The site on this target, the molybdopterin synthase sulfur carrier subunit from Planctomycetota, mixes greasy side chains with exposed backbone and a few charges. A binder has to cover the nonpolar surface without leaving polar groups buried and unpaired. All structures and binding effects here are model predictions, not experimental findings.

Target: MTTSTDELRIELVLHAVLRELAGNQVITLRLPAGTTAATAMAALVERHPALAPHAGTVAFARADAIIRPDATLREGDRIEVLPPVSGG

Starting nanobody: QVQLQESGGGLVQAGGSLRLSCVASGRIAEDNMWVWFRQAPGKERKFVAAIQLEETYYAESVKGRFTISRDNAKNTVHLQMNSLKPEDTAVYYCHSANLRTWDKYWGKGTQVTVSS

Structure prediction before any mutation:
């Protein structure tokens, strides 16, 4: 079996300036189990370096709540990536 | 123990409009992010729209039809829903979170039903 239970498929939905800089609104990543929202964002920046200035200040929303950067992601999560007006 | 209370739901024909409100029972910080989610019968809850300060964000399925807005003086957030479609039928939930303290609040939801 080549499907791994320690690998997640995550969709990141990019809003506002993030969508413009990445050139796509939705980006799908395959990442290790245990990946957090912040780690997924870092992986996204690796593929789209133009996002780097925003990576430390974005907010994340999952289907049920705004989540912390250190929240662990689950298989099939769709995460809205929201650039806040002011950084933290 | 701040509570959020949604209102404004109901039954409406396709093409119609509704305005949802979400009122907090106590003070909410000005920099809280407010989010509307919705949950159709038998489906997962989904993101609809968010607002923080003057910035708004929308799910692609509602862009151009829904408008989120905030009334700072009344601790209230609204969702103006125009050009409603049967697929907009869901329970709509209000959520507010402070991104510095991670205090979070949820409403109990309000039903929106769009008939054809």
């Amino acid at each position: 079996m080549t499907t791994s239970t320690d690998e997640l498929r995550i969709e990141l939905v990019l809003h506002a300036v993030l969508r413009e800089l990445a050139g796509n609104q939705v980006i799908t990543l395959r990442l290790p189990a245990g990946t957090t929202a912040a780690t997924a964002m870092a992986a996204l920046v690796e593929r789209h370096p133009a996002l780097a200035p925003h990576a430390g200040t974005v907010a994340f929303a999952r289907a049920d709540a705004i989540i912390r950067p250190d929240a662990t992601l689950r298989e099939g999560d769709r995460i809205e990536v929201l650039p806040p007006v002011s950084g933290g | 123990q701040v509570q959020l209370q949604e209102s404004g739901g109901g039954l409406v024909q396709a093409g119609g409009s509704l305005r949802l409100s979400c009122v907090a029972s106590g003070r909410i910080a000005e920099d809280n992010m407010w989010v509307w989610f919705r949950q159709a019968p038998g489906k997962e809850r989904k993101f609809v729209a968010a607002i923080q300060l003057e910035e708004t964000y929308y799910a692609e399925s509602v862009k151009g039809r829904f408008t989120i807005s905030r009334d700072n003086a009344k601790n209230t957030v609204h969702l103006q829903m125009n050009s409603l479609k049967p697929e907009d039928t869901a329970v709509y939930y209000c959520h507010s979170a402070n991104l510095r303290t991670w205090d979070k609040y949820w409403g109990k939801g309000t039903q929106v039903t769009v008939s054809s």

Numbering runs sequentially along each chain, not by an antibody scheme. Swaps are always in the binder, and each mutant is built on the running best, initially the starting nanobody.

## Mutant 1: Y57Q, A97V

The modeled complex suggests that Y57Q with A97V loosens binding. In CDR2, Y57 lies against target H15, L82 and P83; glutamine loses P83, including a backbone hydrogen bond. V97 in CDR3 still meets target I66, but framework F37 and W106 lose their hold on target D64. Neither swap is kept.

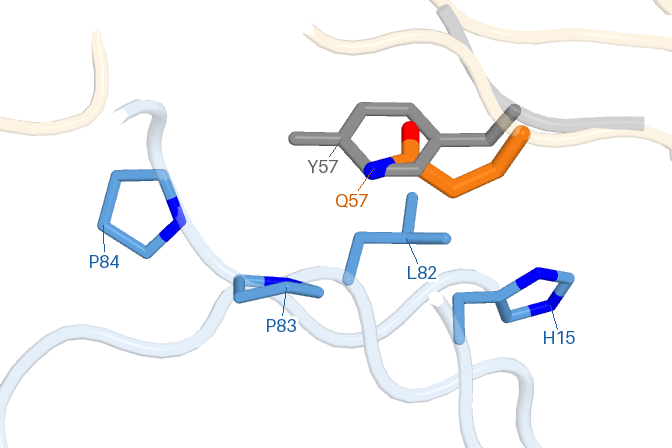
Y57Q by target H15, L82, P83 and P84, with the old side chain gray, the new orange and the target blue. The close-ups each come from a single predicted structure, whose polar contacts are dashed; the text goes by what most predictions agree on, which may be fewer bonds.

## Mutant 2: A50F, E55G

A50F with E55G, both in CDR2, renders the binder far less potent at binding, as modeled. F50 reaches target L82 and V85, while G55 nearly lets go of V85. Binder Y57 loses L82 and its hydrogen bond, perhaps crowded by the new ring. The starting nanobody stays.

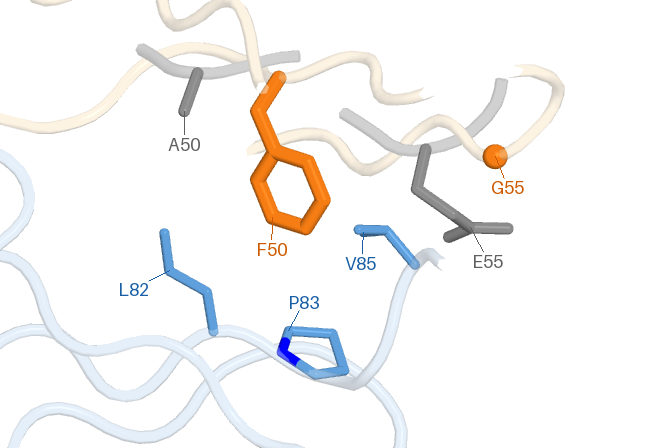
A50F and E55G by target L82, P83 and V85.

## Mutant 3: V35F, L99Y

Due to V35F and L99Y, the predicted interaction is severely undermined. V35 in CDR1 rests on target I66, and L99 in CDR3 grazes target A59 and I66. The mutant cannot be placed reliably, so crowding is only a guess. Both swaps are dropped.

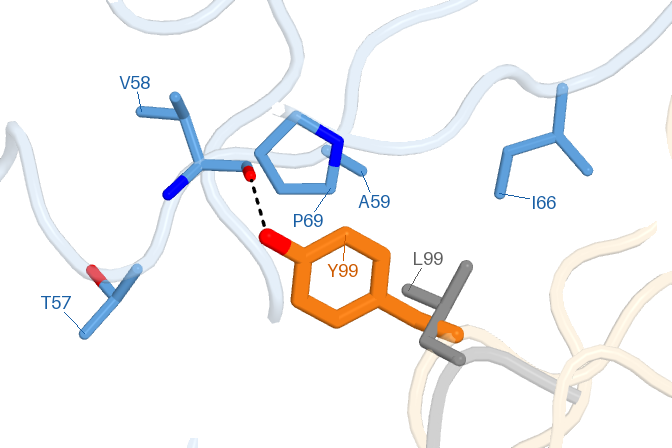
L99Y by target T57, V58, A59, I66 and P69.

## Mutant 4: V35W, Y58N

V35W with Y58N is a large predicted loss for binding. Again no dependable complex emerges. Y58 in CDR2 only brushes target H15, so suspicion falls on another large ring replacing the valine beside target I66. The pair is discarded.

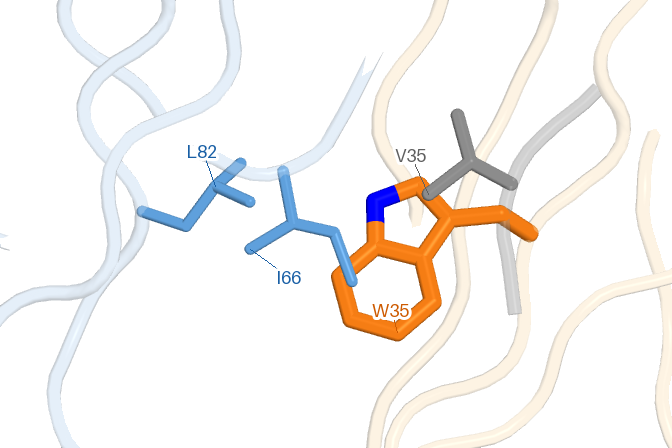
V35W by target I66 and L82.

## Mutant 5: E54T, Y57F

The modeled complex suggests that E54T with Y57F tightens binding. F57 keeps target H15, L82 and P83 while giving up the hydrogen bond, and binder L99 settles onto target A59. The ring seems to matter more than the hydroxyl, though position 54, without stable contact before or after, may contribute. This becomes the running best.

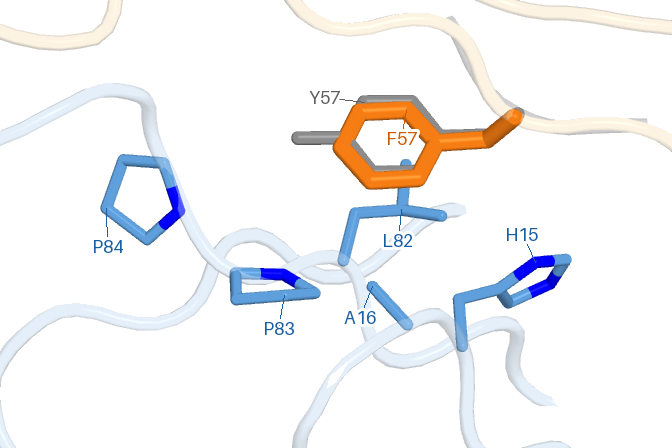
Y57F by target H15, A16, L82, P83 and P84.

## Mutant 6: F57L, K104F

F57L with K104F is predicted to render the binder far less potent. The swaps remove the ring against target H15, L82 and P83, and the CDR3 lysine that hydrogen-bonds to the target's I66 backbone. No trustworthy arrangement remains to inspect, and neither is kept.

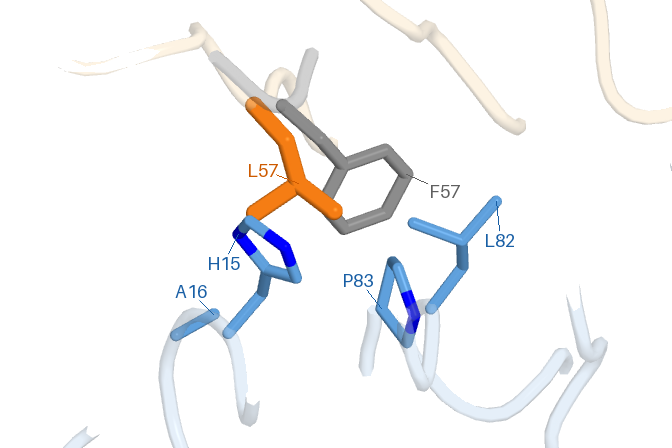
F57L by target H15, A16, L82 and P83.

## Mutant 7: L53P, Y58N

Due to L53P and Y58N, the modeled interaction is badly undermined. P53 sits more fully on target V85 than leucine does, and N58 still skims target H15. The contacts do not explain the loss; proline may distort CDR2. Both are dropped.

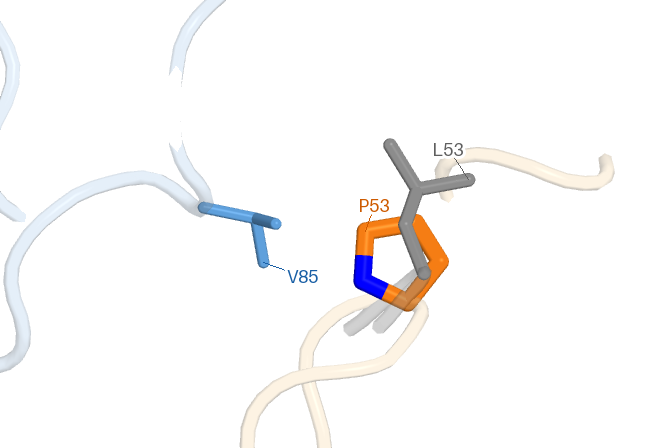
L53P by target V85.

## Mutant 8: F57P, A97V

F57P with A97V is a large computed loss for binding. Both positions keep their partners, but binder R45 leaves target D64, and binder H95 loses target A65 and its hydrogen bond to the I66 backbone. Either swap could be shifting the binder. The running best stands.

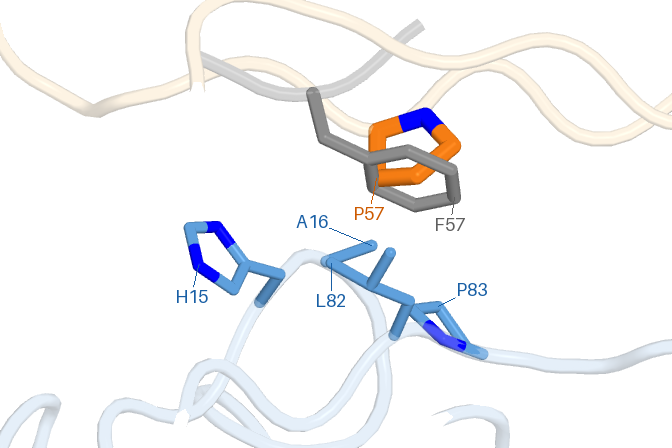
F57P by target H15, A16, L82 and P83.

## Mutant 9: F57L, Y58W

The modeled complex suggests that F57L with Y58W loosens binding. L57 holds target L82 and P83 but misses H15, and W58 finds no lasting partner. Binder L99 leaves target A59, and binder K46 approaches the like-charged target R78, suggesting a shifted binder. The pair is dropped.

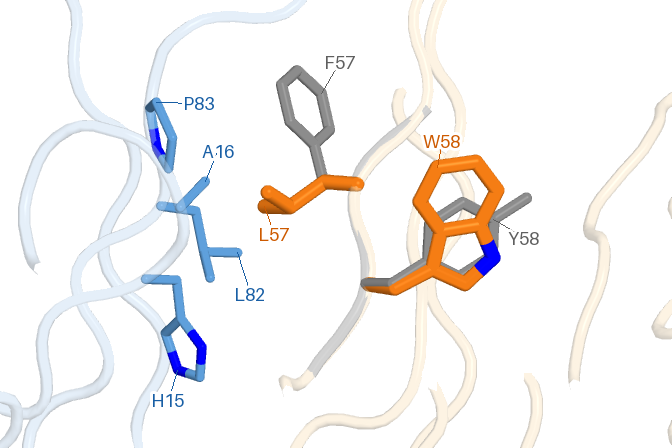
F57L and Y58W by target H15, A16, L82 and P83, with the old binder overlaid on the new pose.

## Mutant 10: M33W, W102Y

M33W with W102Y renders the binder less potent in the prediction. In CDR1, W33 adds target P83 and P84 to methionine's A59, I66 and L82. In CDR3, Y102 retains target R68 and P69 but loses I66 and I67, which may outweigh the addition. Neither carries forward.

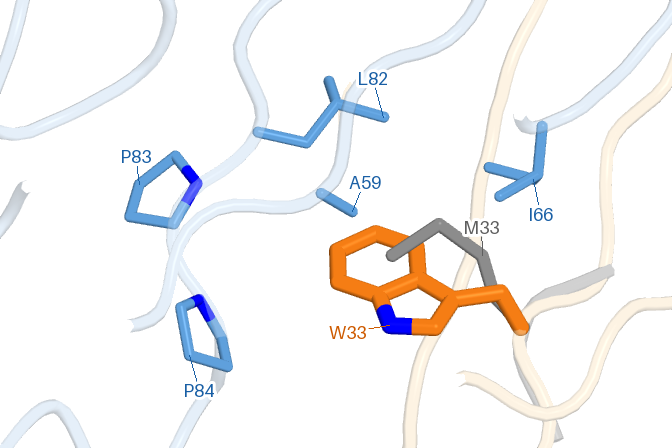
M33W by target A59, I66, L82, P83 and P84.

## Mutant 11: E55R, L99F

Due to E55R and L99F, the computed interaction is strongly undermined. R55 still meets target V85. F99 adds target I66 to A59, while binder M33 loses A59, possibly displaced by the ring. These small changes hardly account for the size of the loss. Both are discarded.

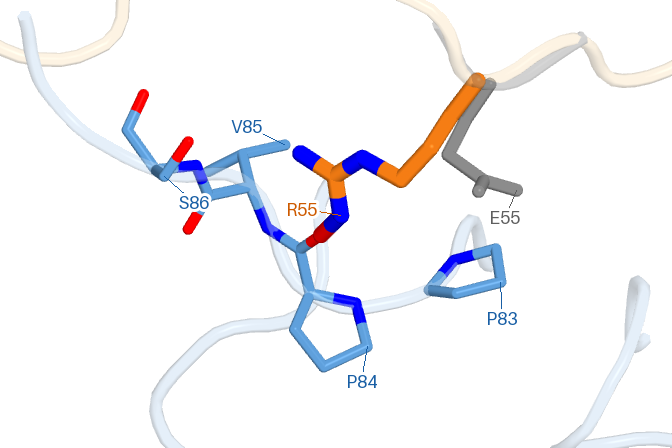
E55R by target P83, P84, V85 and S86.

## Mutant 12: Q52H, K104R

Q52H with K104R is a predicted gain for binding. Where glutamine only grazes target P84 and V85, H52 in CDR2 lies against both and hydrogen-bonds to the V85 backbone. Binder L99 also reaches P84, and R104 preserves the bond to target I66. Histidine, offering both a flat face and a polar group, plausibly helps, but is not tested alone. This is the new running best.

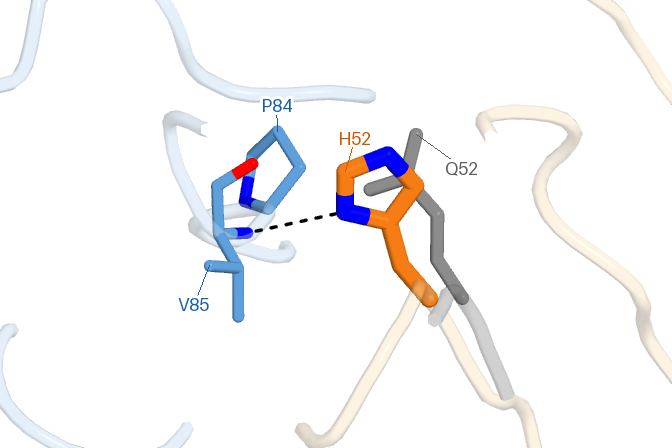
Q52H by target P84 and V85.

## Mutant 13: M33L, Y58F

The modeled complex suggests that M33L with Y58F loosens binding. L33 keeps target I66 but loses A59 and L82, and binder L99 leaves target P84. F58 remains marginal at target H15. Leucine probably lacks methionine's reach, and the running best stands.

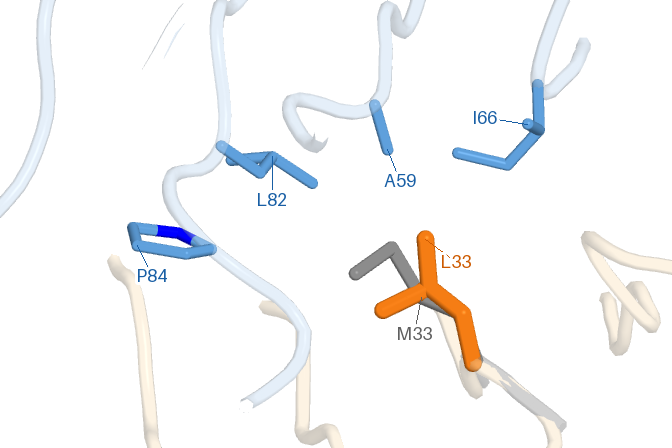
M33L by target A59, I66, L82 and P84.

## Mutant 14: L53M, A97L

L53M with A97L is expected to render the binder much less potent. M53 and binder H52 stop packing against target V85. L97 stays on target I66, but binder H95 loses A65 and its backbone bond, as in mutant 8, hinting that position 97 has little room. Neither is kept.

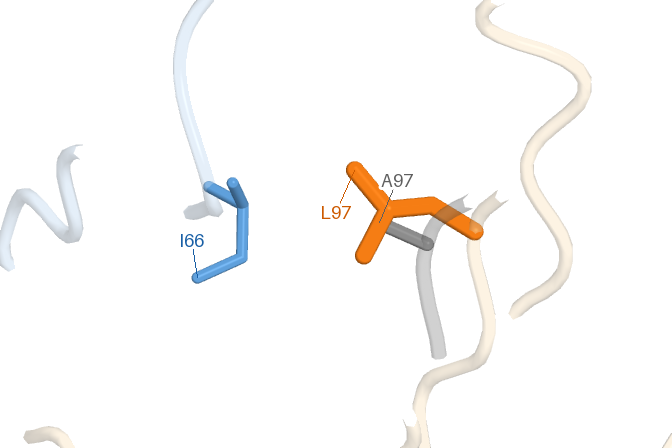
A97L by target I66.

## Mutant 15: L53W, Y58H

With L53W and Y58H, the predicted interaction is essentially undisturbed. W53 takes over leucine's contact with target V85, though binder H52 stops packing there, and H58 brushes target H15 as tyrosine does. Bulk seems tolerated at 53, but the running best stays.

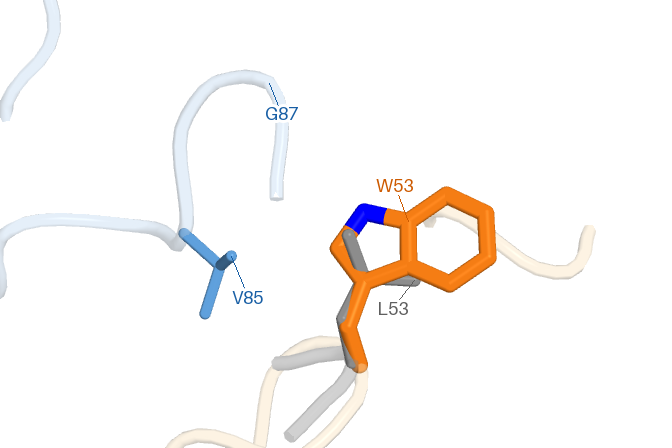
L53W by target V85 and G87.

## Mutant 16: F57L, Y58L

F57L with Y58L is a modeled loss for binding. L57 loses target H15 and A16, and L58 has no stable partner. Binder H52 comes away from target P84 and V85, hydrogen bond included. The ring at 57 may help seat CDR2. Both are dropped.

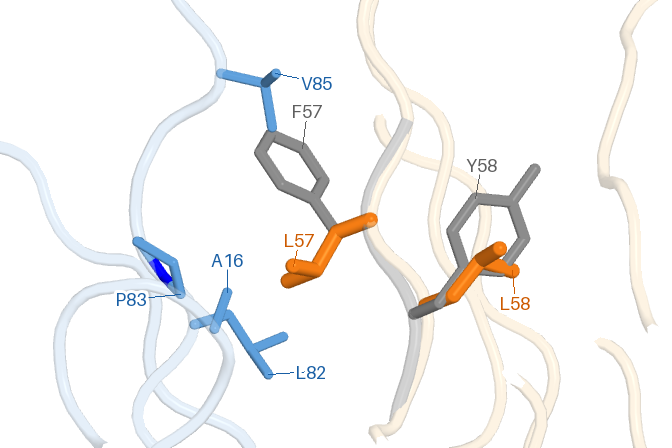
F57L and Y58L by target A16, L82, P83 and V85, with the old binder overlaid on the new pose.

## Mutant 17: L53I, E55A

The modeled complex suggests that L53I with E55A tightens binding. I53 stays on target V85, while A55 mostly withdraws from it. The contacts offer no clear explanation. Shedding a charge beside a nonpolar residue may help, although glycine also does that in the much weaker mutant 2. This becomes the running best.

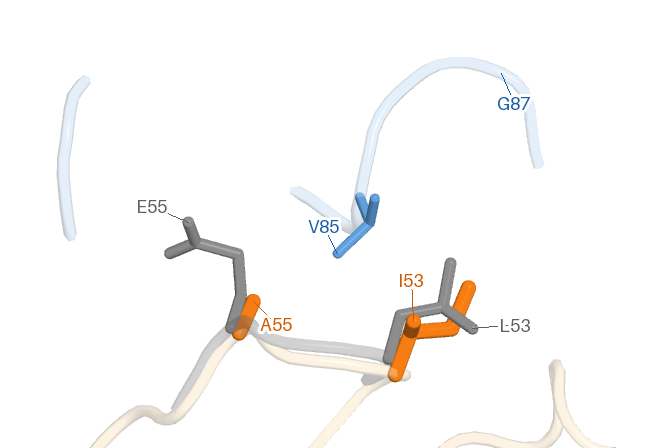
L53I and E55A by target V85 and G87.

## Mutant 18: F57S, R104D

F57S with R104D renders the binder far less potent, as computed. S57 keeps only target H15, and D104 forfeits the hydrogen bond to target I66, presumably because a carboxylate cannot donate one. Binder R45 and H95 also lose packing along target A63 to A65. New contacts from binder A50, Y58 and W106 do not compensate, and neither swap is kept.

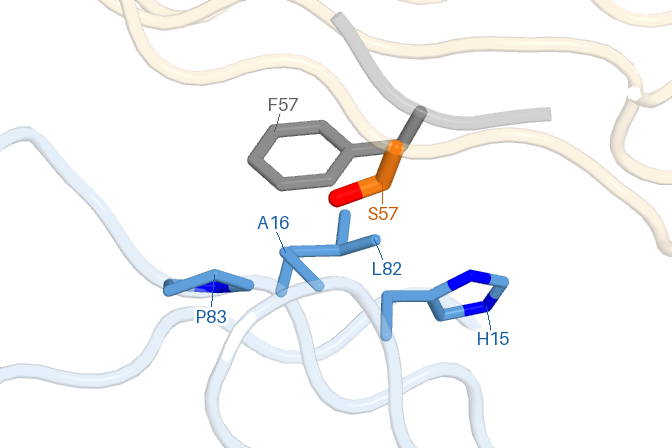
F57S by target H15, A16, L82 and P83.

## Mutant 19: F57Y, R104K

Due to F57Y and R104K, both reversions, the predicted interaction is undermined. Y57 regains its hydrogen bond to the target's P83 backbone, and K104 keeps the one to I66. The contacts do not explain the loss, and the swaps cannot be separated. The running best stands.

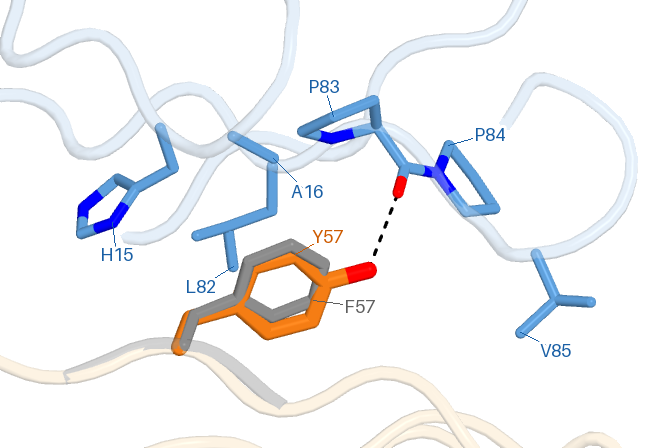
F57Y by target H15, A16, L82, P83, P84 and V85.

## The final design

Mutant 17 is the overall best, carrying Q52H, L53I, E54T, E55A, Y57F and K104R. It is predicted to bind far better than the start, with a confidently modeled interface.

Final nanobody: QVQLQESGGGLVQAGGSLRLSCVASGRIAEDNMWVWFRQAPGKERKFVAAIHITATFYAESVKGRFTISRDNAKNTVHLQMNSLKPEDTAVYYCHSANLRTWDRYWGKGTQVTVSS

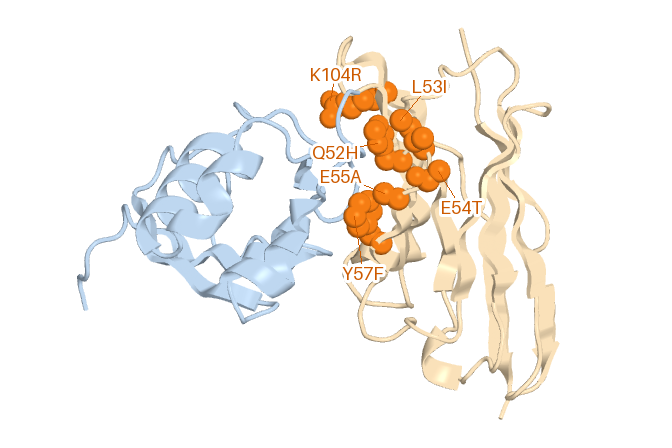
The final complex, target pale blue and binder pale orange, with side chains that differ from the start as orange spheres.

## What this target wants

The predictions favor covering two nonpolar patches and pairing the backbone beside them, though all swaps come in pairs, so individual preferences are inferred.

Around target H15 and L82 to V85, they favor phenylalanine at binder 57, histidine at 52 to bond with the V85 backbone, a nonpolar residue such as isoleucine at 53, and alanine at 55. Binder M33 and L99 span the gap toward target A59.

Around target I66, they favor compact binder V35 and A97, the broad ring of W102, and backbone hydrogen bonds from H95 and R104. Framework F37, R45 and W106 cover target A63 to A65, while F47 meets target E80 and L82, and binder E60 forms a salt bridge with target R19.

The predictions argue against non-aromatic residues at binder 57, rings at 35, 50 or 99, anything larger than alanine at 97, proline at 53 or 57, and losing the hydrogen-bond donor at 104. An added contact seems worth little when it pushes a neighbor off the target.